Nanobody design against a galactose-binding like protein

The target was a galactose-binding like protein from Polyporaceae, possibly a single domain of it.

Target sequence: MGAIIVVNSSSSPIHVFVSKYSNSNGSDEWFTIAPGKRDSWSRNGWELVAFKNANDTDRAGKYVPVNTEVVFTDFARIAVN

Starting nanobody, numbered sequentially rather than by an antibody scheme: QVQLQESGGGLVQAGDSLRLSCAASGRTFSTYAMGWFRQAPGKEREFVAASAAFTDYADSVKGRFTISRNNAKNTVYLQMNSLKPEDTAVYYCVAGNTDRESELPLKSKYNYWGQGTQVTVSS

All structures and binding outcomes described here were computed, not measured.

Candidate 1. R100K changed the binder's Arg100, in CDR3, which lay against target Phe31 and Trp41 and formed a salt bridge with target Asp39. In this model, the mutation appeared to leave the binder far worse at binding than the incumbent, the best design so far and at this point the starting nanobody. No reliable pose emerged. Lysine keeps the charge but lacks arginine's flat guanidinium group, which probably suits a site offering both aromatic rings and a carboxylate.

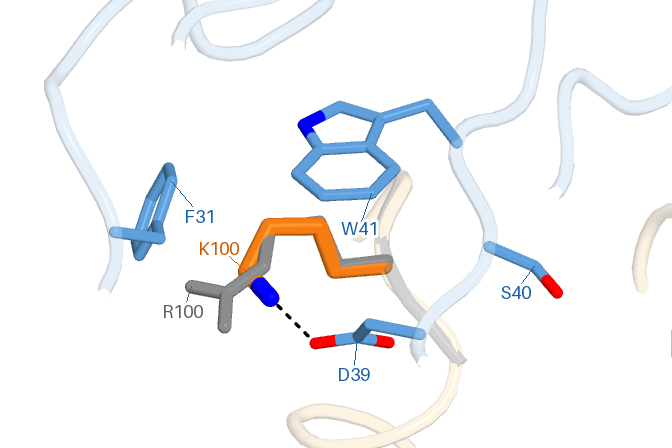
R100K with target Phe31, Asp39, Ser40 and Trp41, showing the old side chain in gray, the new one in orange and the target's residues in blue. Each close-up shows one of several predicted models, with close polar atoms joined by dashes; the description keeps to bonds found in a majority of the models.

Candidate 2. R100S put a small polar residue in place of the same arginine beside target Phe31, Trp41 and Asp39. Compared with the incumbent, this binder showed a loss of predicted affinity. Its placement was uncertain, but serine is presumably too short to cover the rings or reach the aspartate.

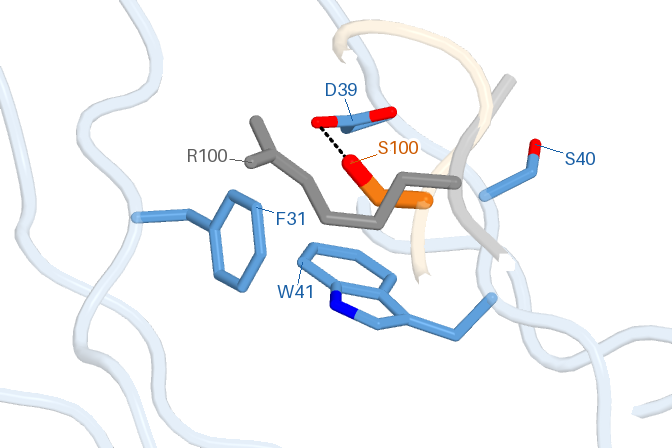
R100S with target Phe31, Asp39, Ser40 and Trp41.

Candidate 3. R100Y offered a phenol ring to the target's aromatic pair and Asp39, the partners of Arg100. The variant was thought to be much less able to bind, and the complex could not be modelled with confidence. A flat ring with a hydroxyl apparently could not stand in for a flat cation.

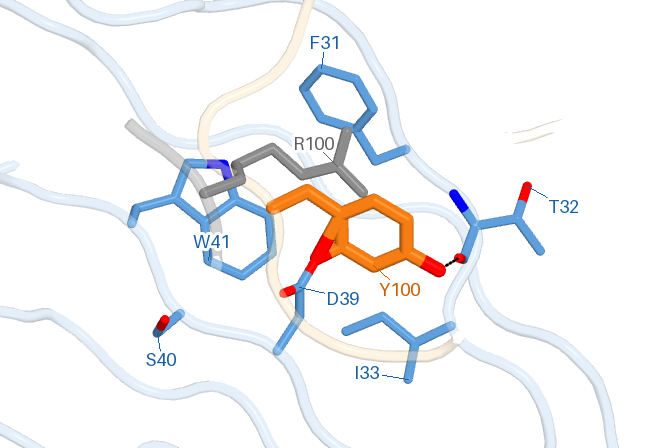
R100Y with target Phe31, Asp39, Trp41 and their neighbours.

Candidate 4. E101D shortened CDR3 Glu101, which rested against target Ser40 and hydrogen bonded to it through both backbone and side chain. Its backbone also bonded to target Asp39, despite their nearby like charges. The mutant was expected to bind less avidly than the incumbent. Asp101 kept the Ser40 bonds but lost that packing and the Asp39 bond. Elsewhere, binder Ala53 left target Met1, binder Phe54 moved from target Trp41 and Ser42 toward Ile5, and the backbone of binder Asp99 gained a bond to Ser42. The shorter side chain may have shifted how the binder sat.

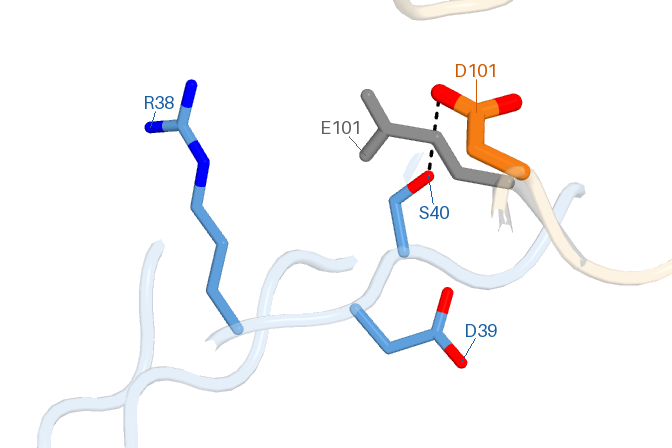
E101D with target Arg38, Asp39 and Ser40.

Candidate 5. R100F replaced the arginine that touched target Phe31, Trp41 and Asp39 with a purely hydrophobic ring. In the model, this left the binder far worse at binding, with no dependable pose. Phenylalanine can stack with other rings, but it probably left Asp39 without a partner.

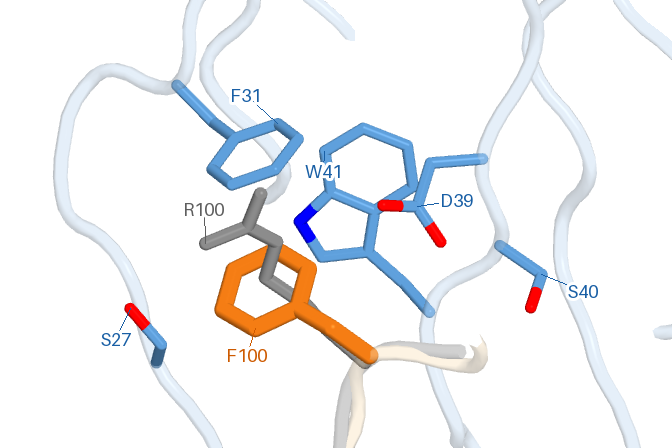
R100F with target Phe31, Asp39, Trp41 and nearby residues.

Candidate 6. R100W brought a larger ring system to the arginine's place between the target's aromatics and Asp39. Relative to the incumbent, the binder showed a large drop in computed affinity. No convincing arrangement was found. The indole offers surface and a hydrogen bond donor, but it is uncharged and may also have been too bulky.

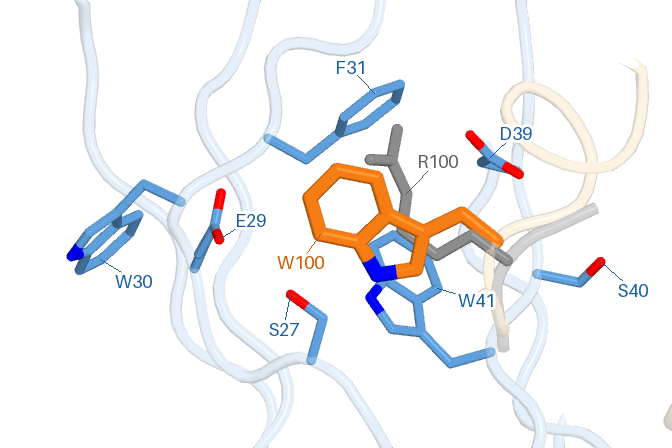
R100W with target Phe31, Asp39, Trp41 and surrounding residues.

Candidate 7. D99R reversed the charge of CDR3 Asp99. That residue nestled against target loop residues Gly26 and Ser27, bonded to the Ser27 backbone, paired its own backbone with that of Ser42 and formed a salt bridge with Arg43. The variant was predicted to be much less able to bind. Its position on the target was unresolved, though a long cation facing Arg43 would be expected to turn attraction into repulsion.

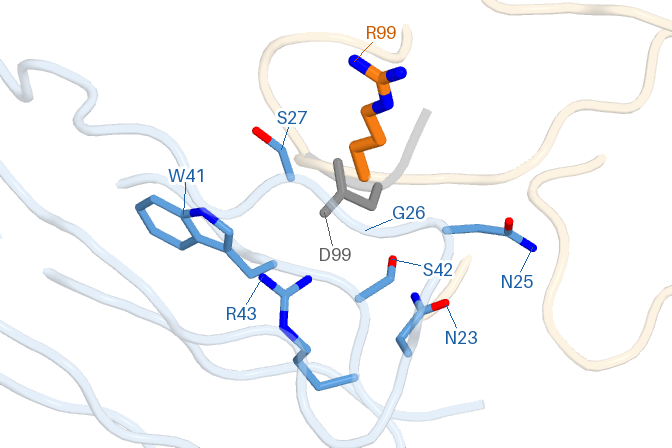
D99R with target Gly26, Ser27, Ser42, Arg43 and nearby residues.

Candidate 8. S102Y enlarged CDR3 Ser102, whose backbone and hydroxyl both hydrogen bonded to target Asp39. This binder was expected to bind far less avidly than the incumbent, and it yielded no trustworthy pose. Serine holds its hydroxyl close to the main chain. Tyrosine carries it much farther out, probably beyond where Asp39 could use it.

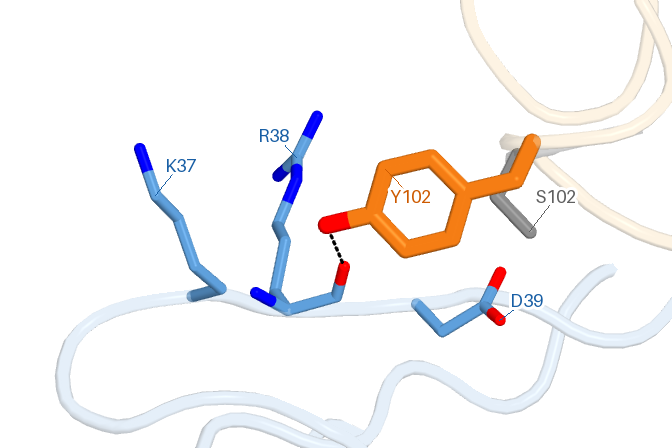
S102Y with target Lys37, Arg38 and Asp39.

Candidate 9. R100H set an imidazole where arginine had met target Phe31, Trp41 and Asp39. In this model, the mutation appeared to make the binder far worse at binding. The complex remained ill defined. Histidine is flat, but it is shorter than arginine and mostly neutral, so it was unlikely to reproduce the salt bridge.

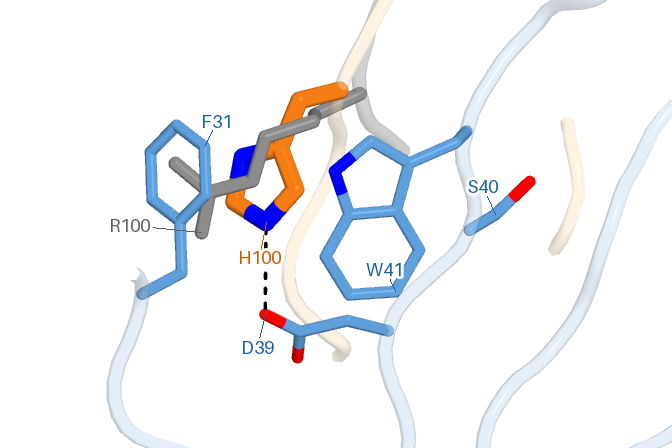
R100H with target Phe31, Asp39, Ser40 and Trp41.

Candidate 10. F54V reduced CDR2 Phe54, which lay across target strand residues Ala3, Ser40, Trp41 and Ser42. Against the incumbent, the binder showed a gain in predicted affinity, and the mutation was carried forward. Val54 only grazed Ala3 and Ser40, while the backbone of binder Asp99 gained a hydrogen bond to target Ser42. Despite its broad contact, the ring may have kept CDR3 from settling against the strand.

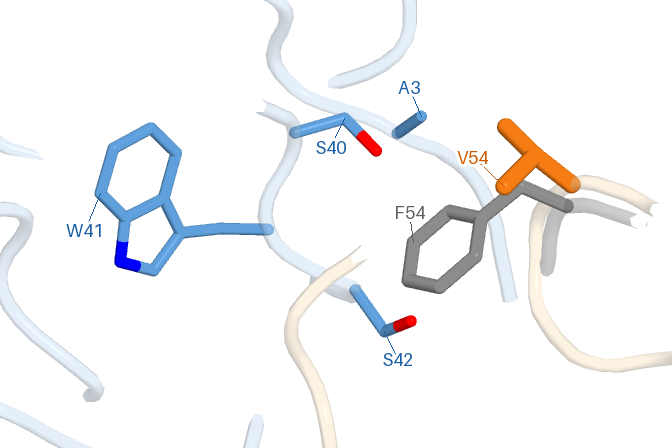
F54V with target Ala3, Ser40, Trp41 and Ser42.

Candidate 11. K109A removed the charge of CDR3 Lys109, which had no lasting contact with the target. The variant was thought to be about as able to bind as the F54V incumbent, which stayed in place. Ala109 made no stable contact either, consistent with a position outside the interface.

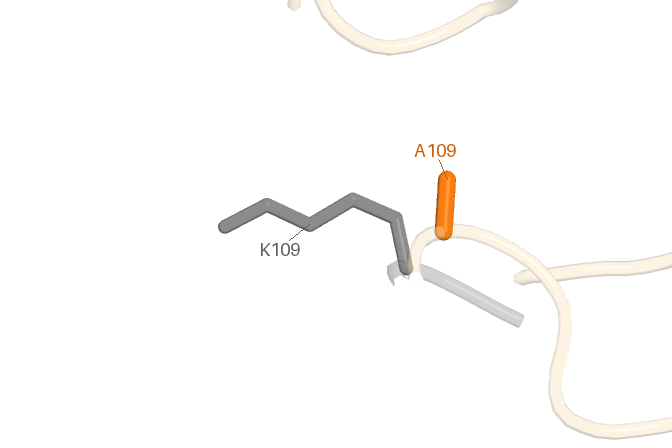
K109A, with no target residue close enough to be drawn.

Candidate 12. Y32S trimmed CDR1 Tyr32, another residue without a consistent target contact. The mutant was expected to bind more avidly than the incumbent, and it took over, carrying both F54V and Y32S. Ser32 merely brushed target Met1 and Asn25, but binder Thr31 gained backbone and side-chain hydrogen bonds to target Asn23, and the backbone of binder Ala53 bonded to target Ser42. Removing the ring probably let the neighbouring residues come closer.

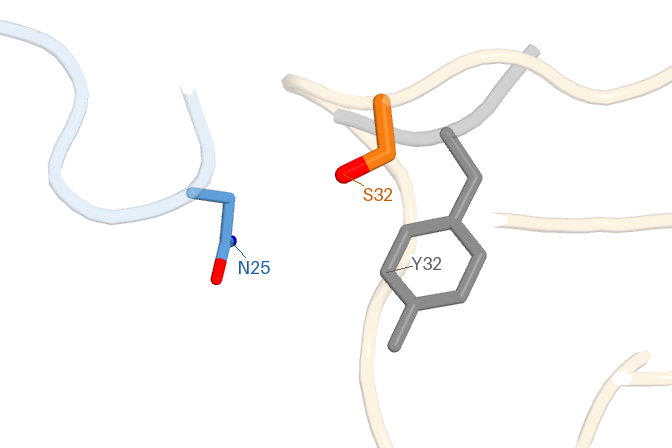
Y32S with target Asn25.

Candidate 13. V54S made position 54 smaller and polar, where valine now lightly touched target Ala3, Arg38 and Ser40. In the model, this left the binder worse at binding. Ser54 retained only a faint contact with Ser40, and the bonds from binder Thr31 to Asn23 and from binder Ala53 to Ser42 disappeared. Some nonpolar bulk here seemed to help position CDR1 and CDR2.

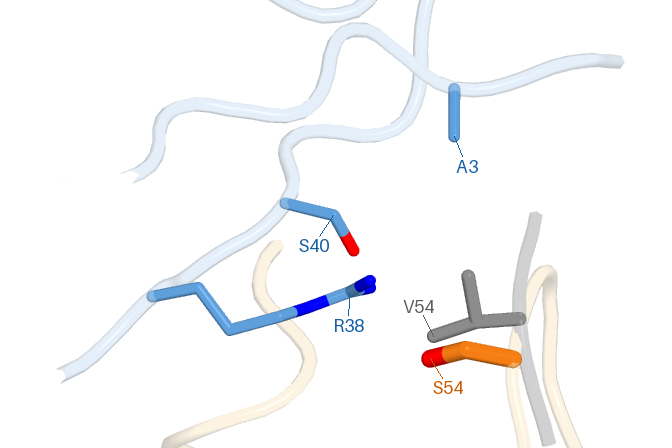
V54S with target Ala3, Arg38 and Ser40.

Candidate 14. D99H replaced the aspartate that touched target Gly26, hydrogen bonded to Ser27 and Ser42 and paired with Arg43. Compared with the incumbent, the binder showed a loss of predicted affinity. His99 kept the main-chain bonds to Ser42, bonded to target Asn23 and the Asn25 backbone, and lay against Asn25, Gly26 and Ser42. However, the Arg43 salt bridge and Ser27 bonds were gone, as were the side-chain bond from binder Thr31 to Asn23 and the packing of binder Glu101 against Asp39. The new neutral contacts apparently did not make up for the carboxylate.

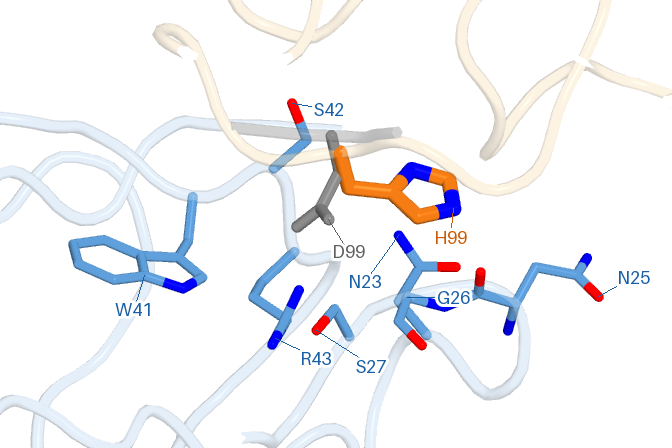
D99H with target Asn23, Asn25, Gly26, Ser27, Ser42 and Arg43 among the residues drawn.

Candidate 15. R100Q substituted a neutral amide for the arginine, which in this incumbent lay against target Phe31, Asp39 and Trp41 and kept its salt bridge. The variant was predicted to be much less able to bind. Gln100 still touched both rings and hydrogen bonded to Asp39 and Trp41, although binder Glu101 no longer rested against Asp39. So large a predicted loss with the site still occupied suggested that charge mattered, as lysine had suggested that shape did.

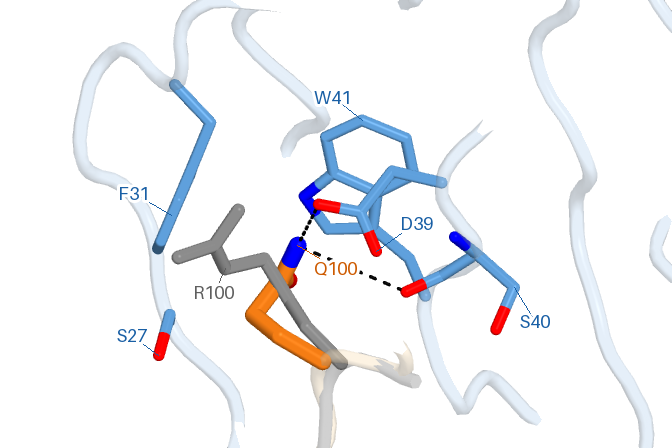
R100Q with target Phe31, Asp39, Trp41 and nearby residues.

Candidate 16. A52R introduced a long cation at CDR2 Ala52, which had only glancing contact with target Met1 and Ser42. This binder was expected to bind less avidly than the incumbent. Arg52 leaned against Ser42 but found no charged partner, and the Thr31 bonds to target Asn23 and the Ala53 bond to target Ser42 were lost. The added bulk probably pushed those binder residues away.

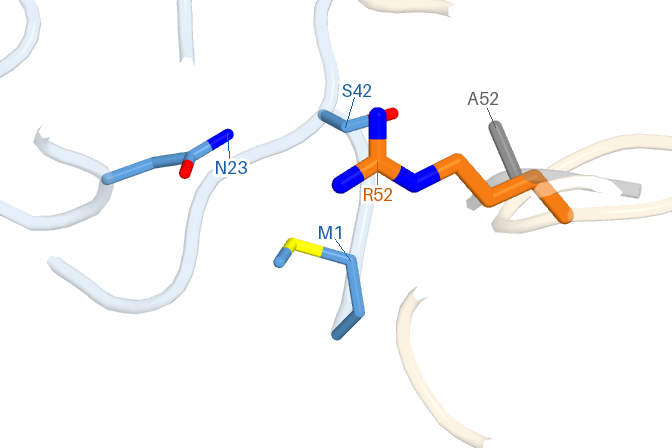
A52R with target Met1, Asn23 and Ser42.

Candidate 17. R100Y was tried again, now alongside F54V and Y32S, with Arg100 still engaging target Phe31, Asp39 and Trp41. In this model, it appeared to leave the binder far worse at binding, again without a credible pose. The changes in CDR1 and CDR2 did not seem to have eased the dependence on arginine.

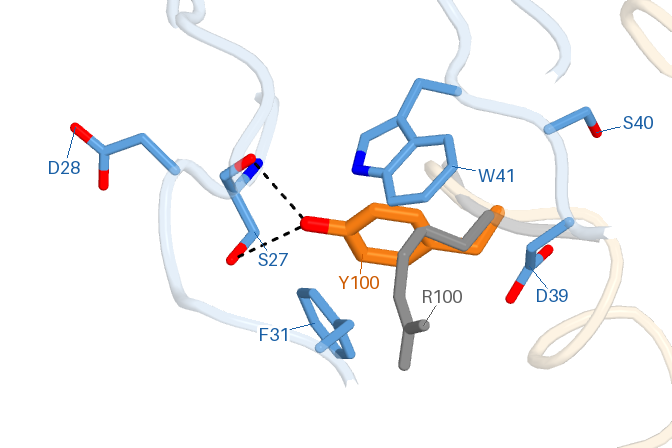
R100Y with target Phe31, Asp39, Trp41 and surrounding residues.

Candidate 18. V54Y put a ring back where valine skimmed target Ala3, Arg38 and Ser40. Relative to the incumbent, the binder showed a large loss of computed affinity. Tyr54 pressed against Ser40, while binder Glu101 lost its packing against Asp39 and Ser40. Binder Asp99 gained packing with target Ser27 but lost the bond to its side chain. As with phenylalanine, a large ring here probably interfered with the seating of CDR3.

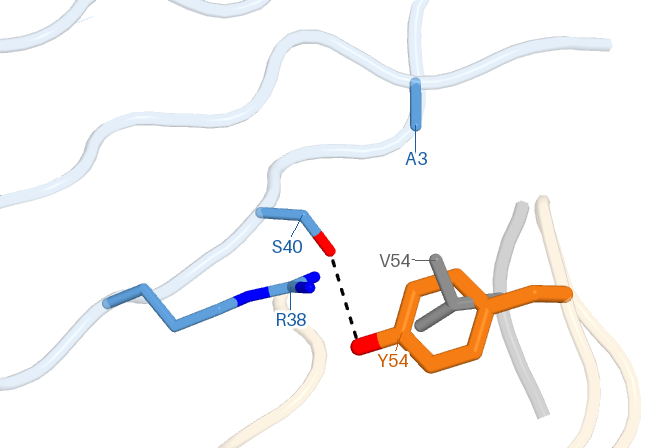
V54Y with target Ala3, Arg38 and Ser40.

Candidate 19. A53G removed the methyl group of CDR2 Ala53, which sat against target Gly2, Ala3 and Ser42 and bonded to Ser42 through its backbone. The variant was thought to be better able to bind than the incumbent, and it was kept. Gly53 retained only the backbone bond. In CDR3, Asn97 gained packing with target Asn25 and Asp99 with target Ser27, while binder Thr31 lost its side-chain bond to target Asn23. Glycine's small size or flexibility may have let CDR3 fit the target loop more closely.

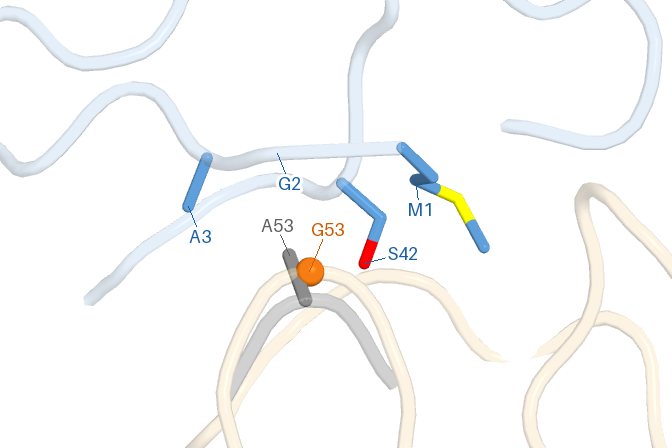
A53G with target Met1, Gly2, Ala3 and Ser42.

The best design overall was candidate 19, which combined Y32S, A53G and F54V. It was predicted to bind far better than the starting nanobody, and its interface was modelled with confidence.

Final sequence: QVQLQESGGGLVQAGDSLRLSCAASGRTFSTSAMGWFRQAPGKEREFVAASAGVTDYADSVKGRFTISRNNAKNTVYLQMNSLKPEDTAVYYCVAGNTDRESELPLKSKYNYWGQGTQVTVSS

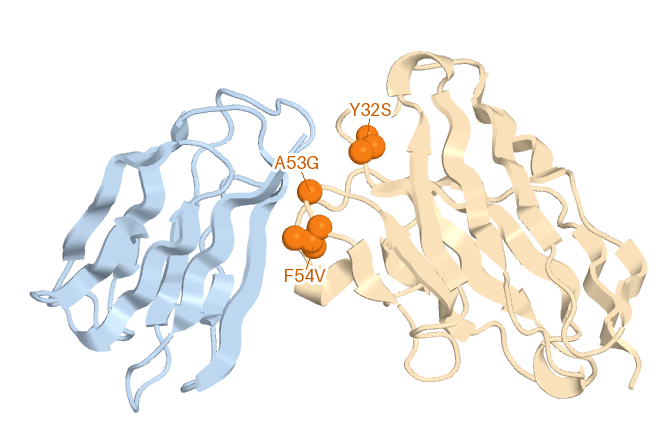
The whole final complex, with the target in pale blue, the binder in pale orange and the side chains that differ from the start as orange spheres.

The predictions favored an intact CDR3 segment from Asp99 to Ser102, running along the target strand from Arg38 to Arg43. Position 99 called for a carboxylate to pair with target Arg43 and bond to Ser27, with its backbone engaging Ser42. Position 100 called for arginine, flat and positive, against target Phe31, Trp41 and Asp39. Every substitute lowered predicted affinity, and the contacts did not explain why serine cost less than the others. Glutamate was preferred to aspartate at 101, where it bonded to target Ser40 and, in the final model, formed a salt bridge with Arg38. Serine at 102 supplied a short hydrogen bond donor for target Asp39.

Around that core, the predictions favored small side chains: serine at 32, glycine at 53, alanine over arginine at 52, and compact, nonpolar valine at 54. With these in place, the binder's Gly53 backbone bonded to target Ser42, its Thr31 touched Met1 and bonded to Asn25, and its Asn97 lay against Asn25. The changes the predictions disfavored were replacing Arg100, losing the negative charge at 99, shortening Glu101, adding bulk at 52 or 102, and placing either an aromatic ring or serine at 54.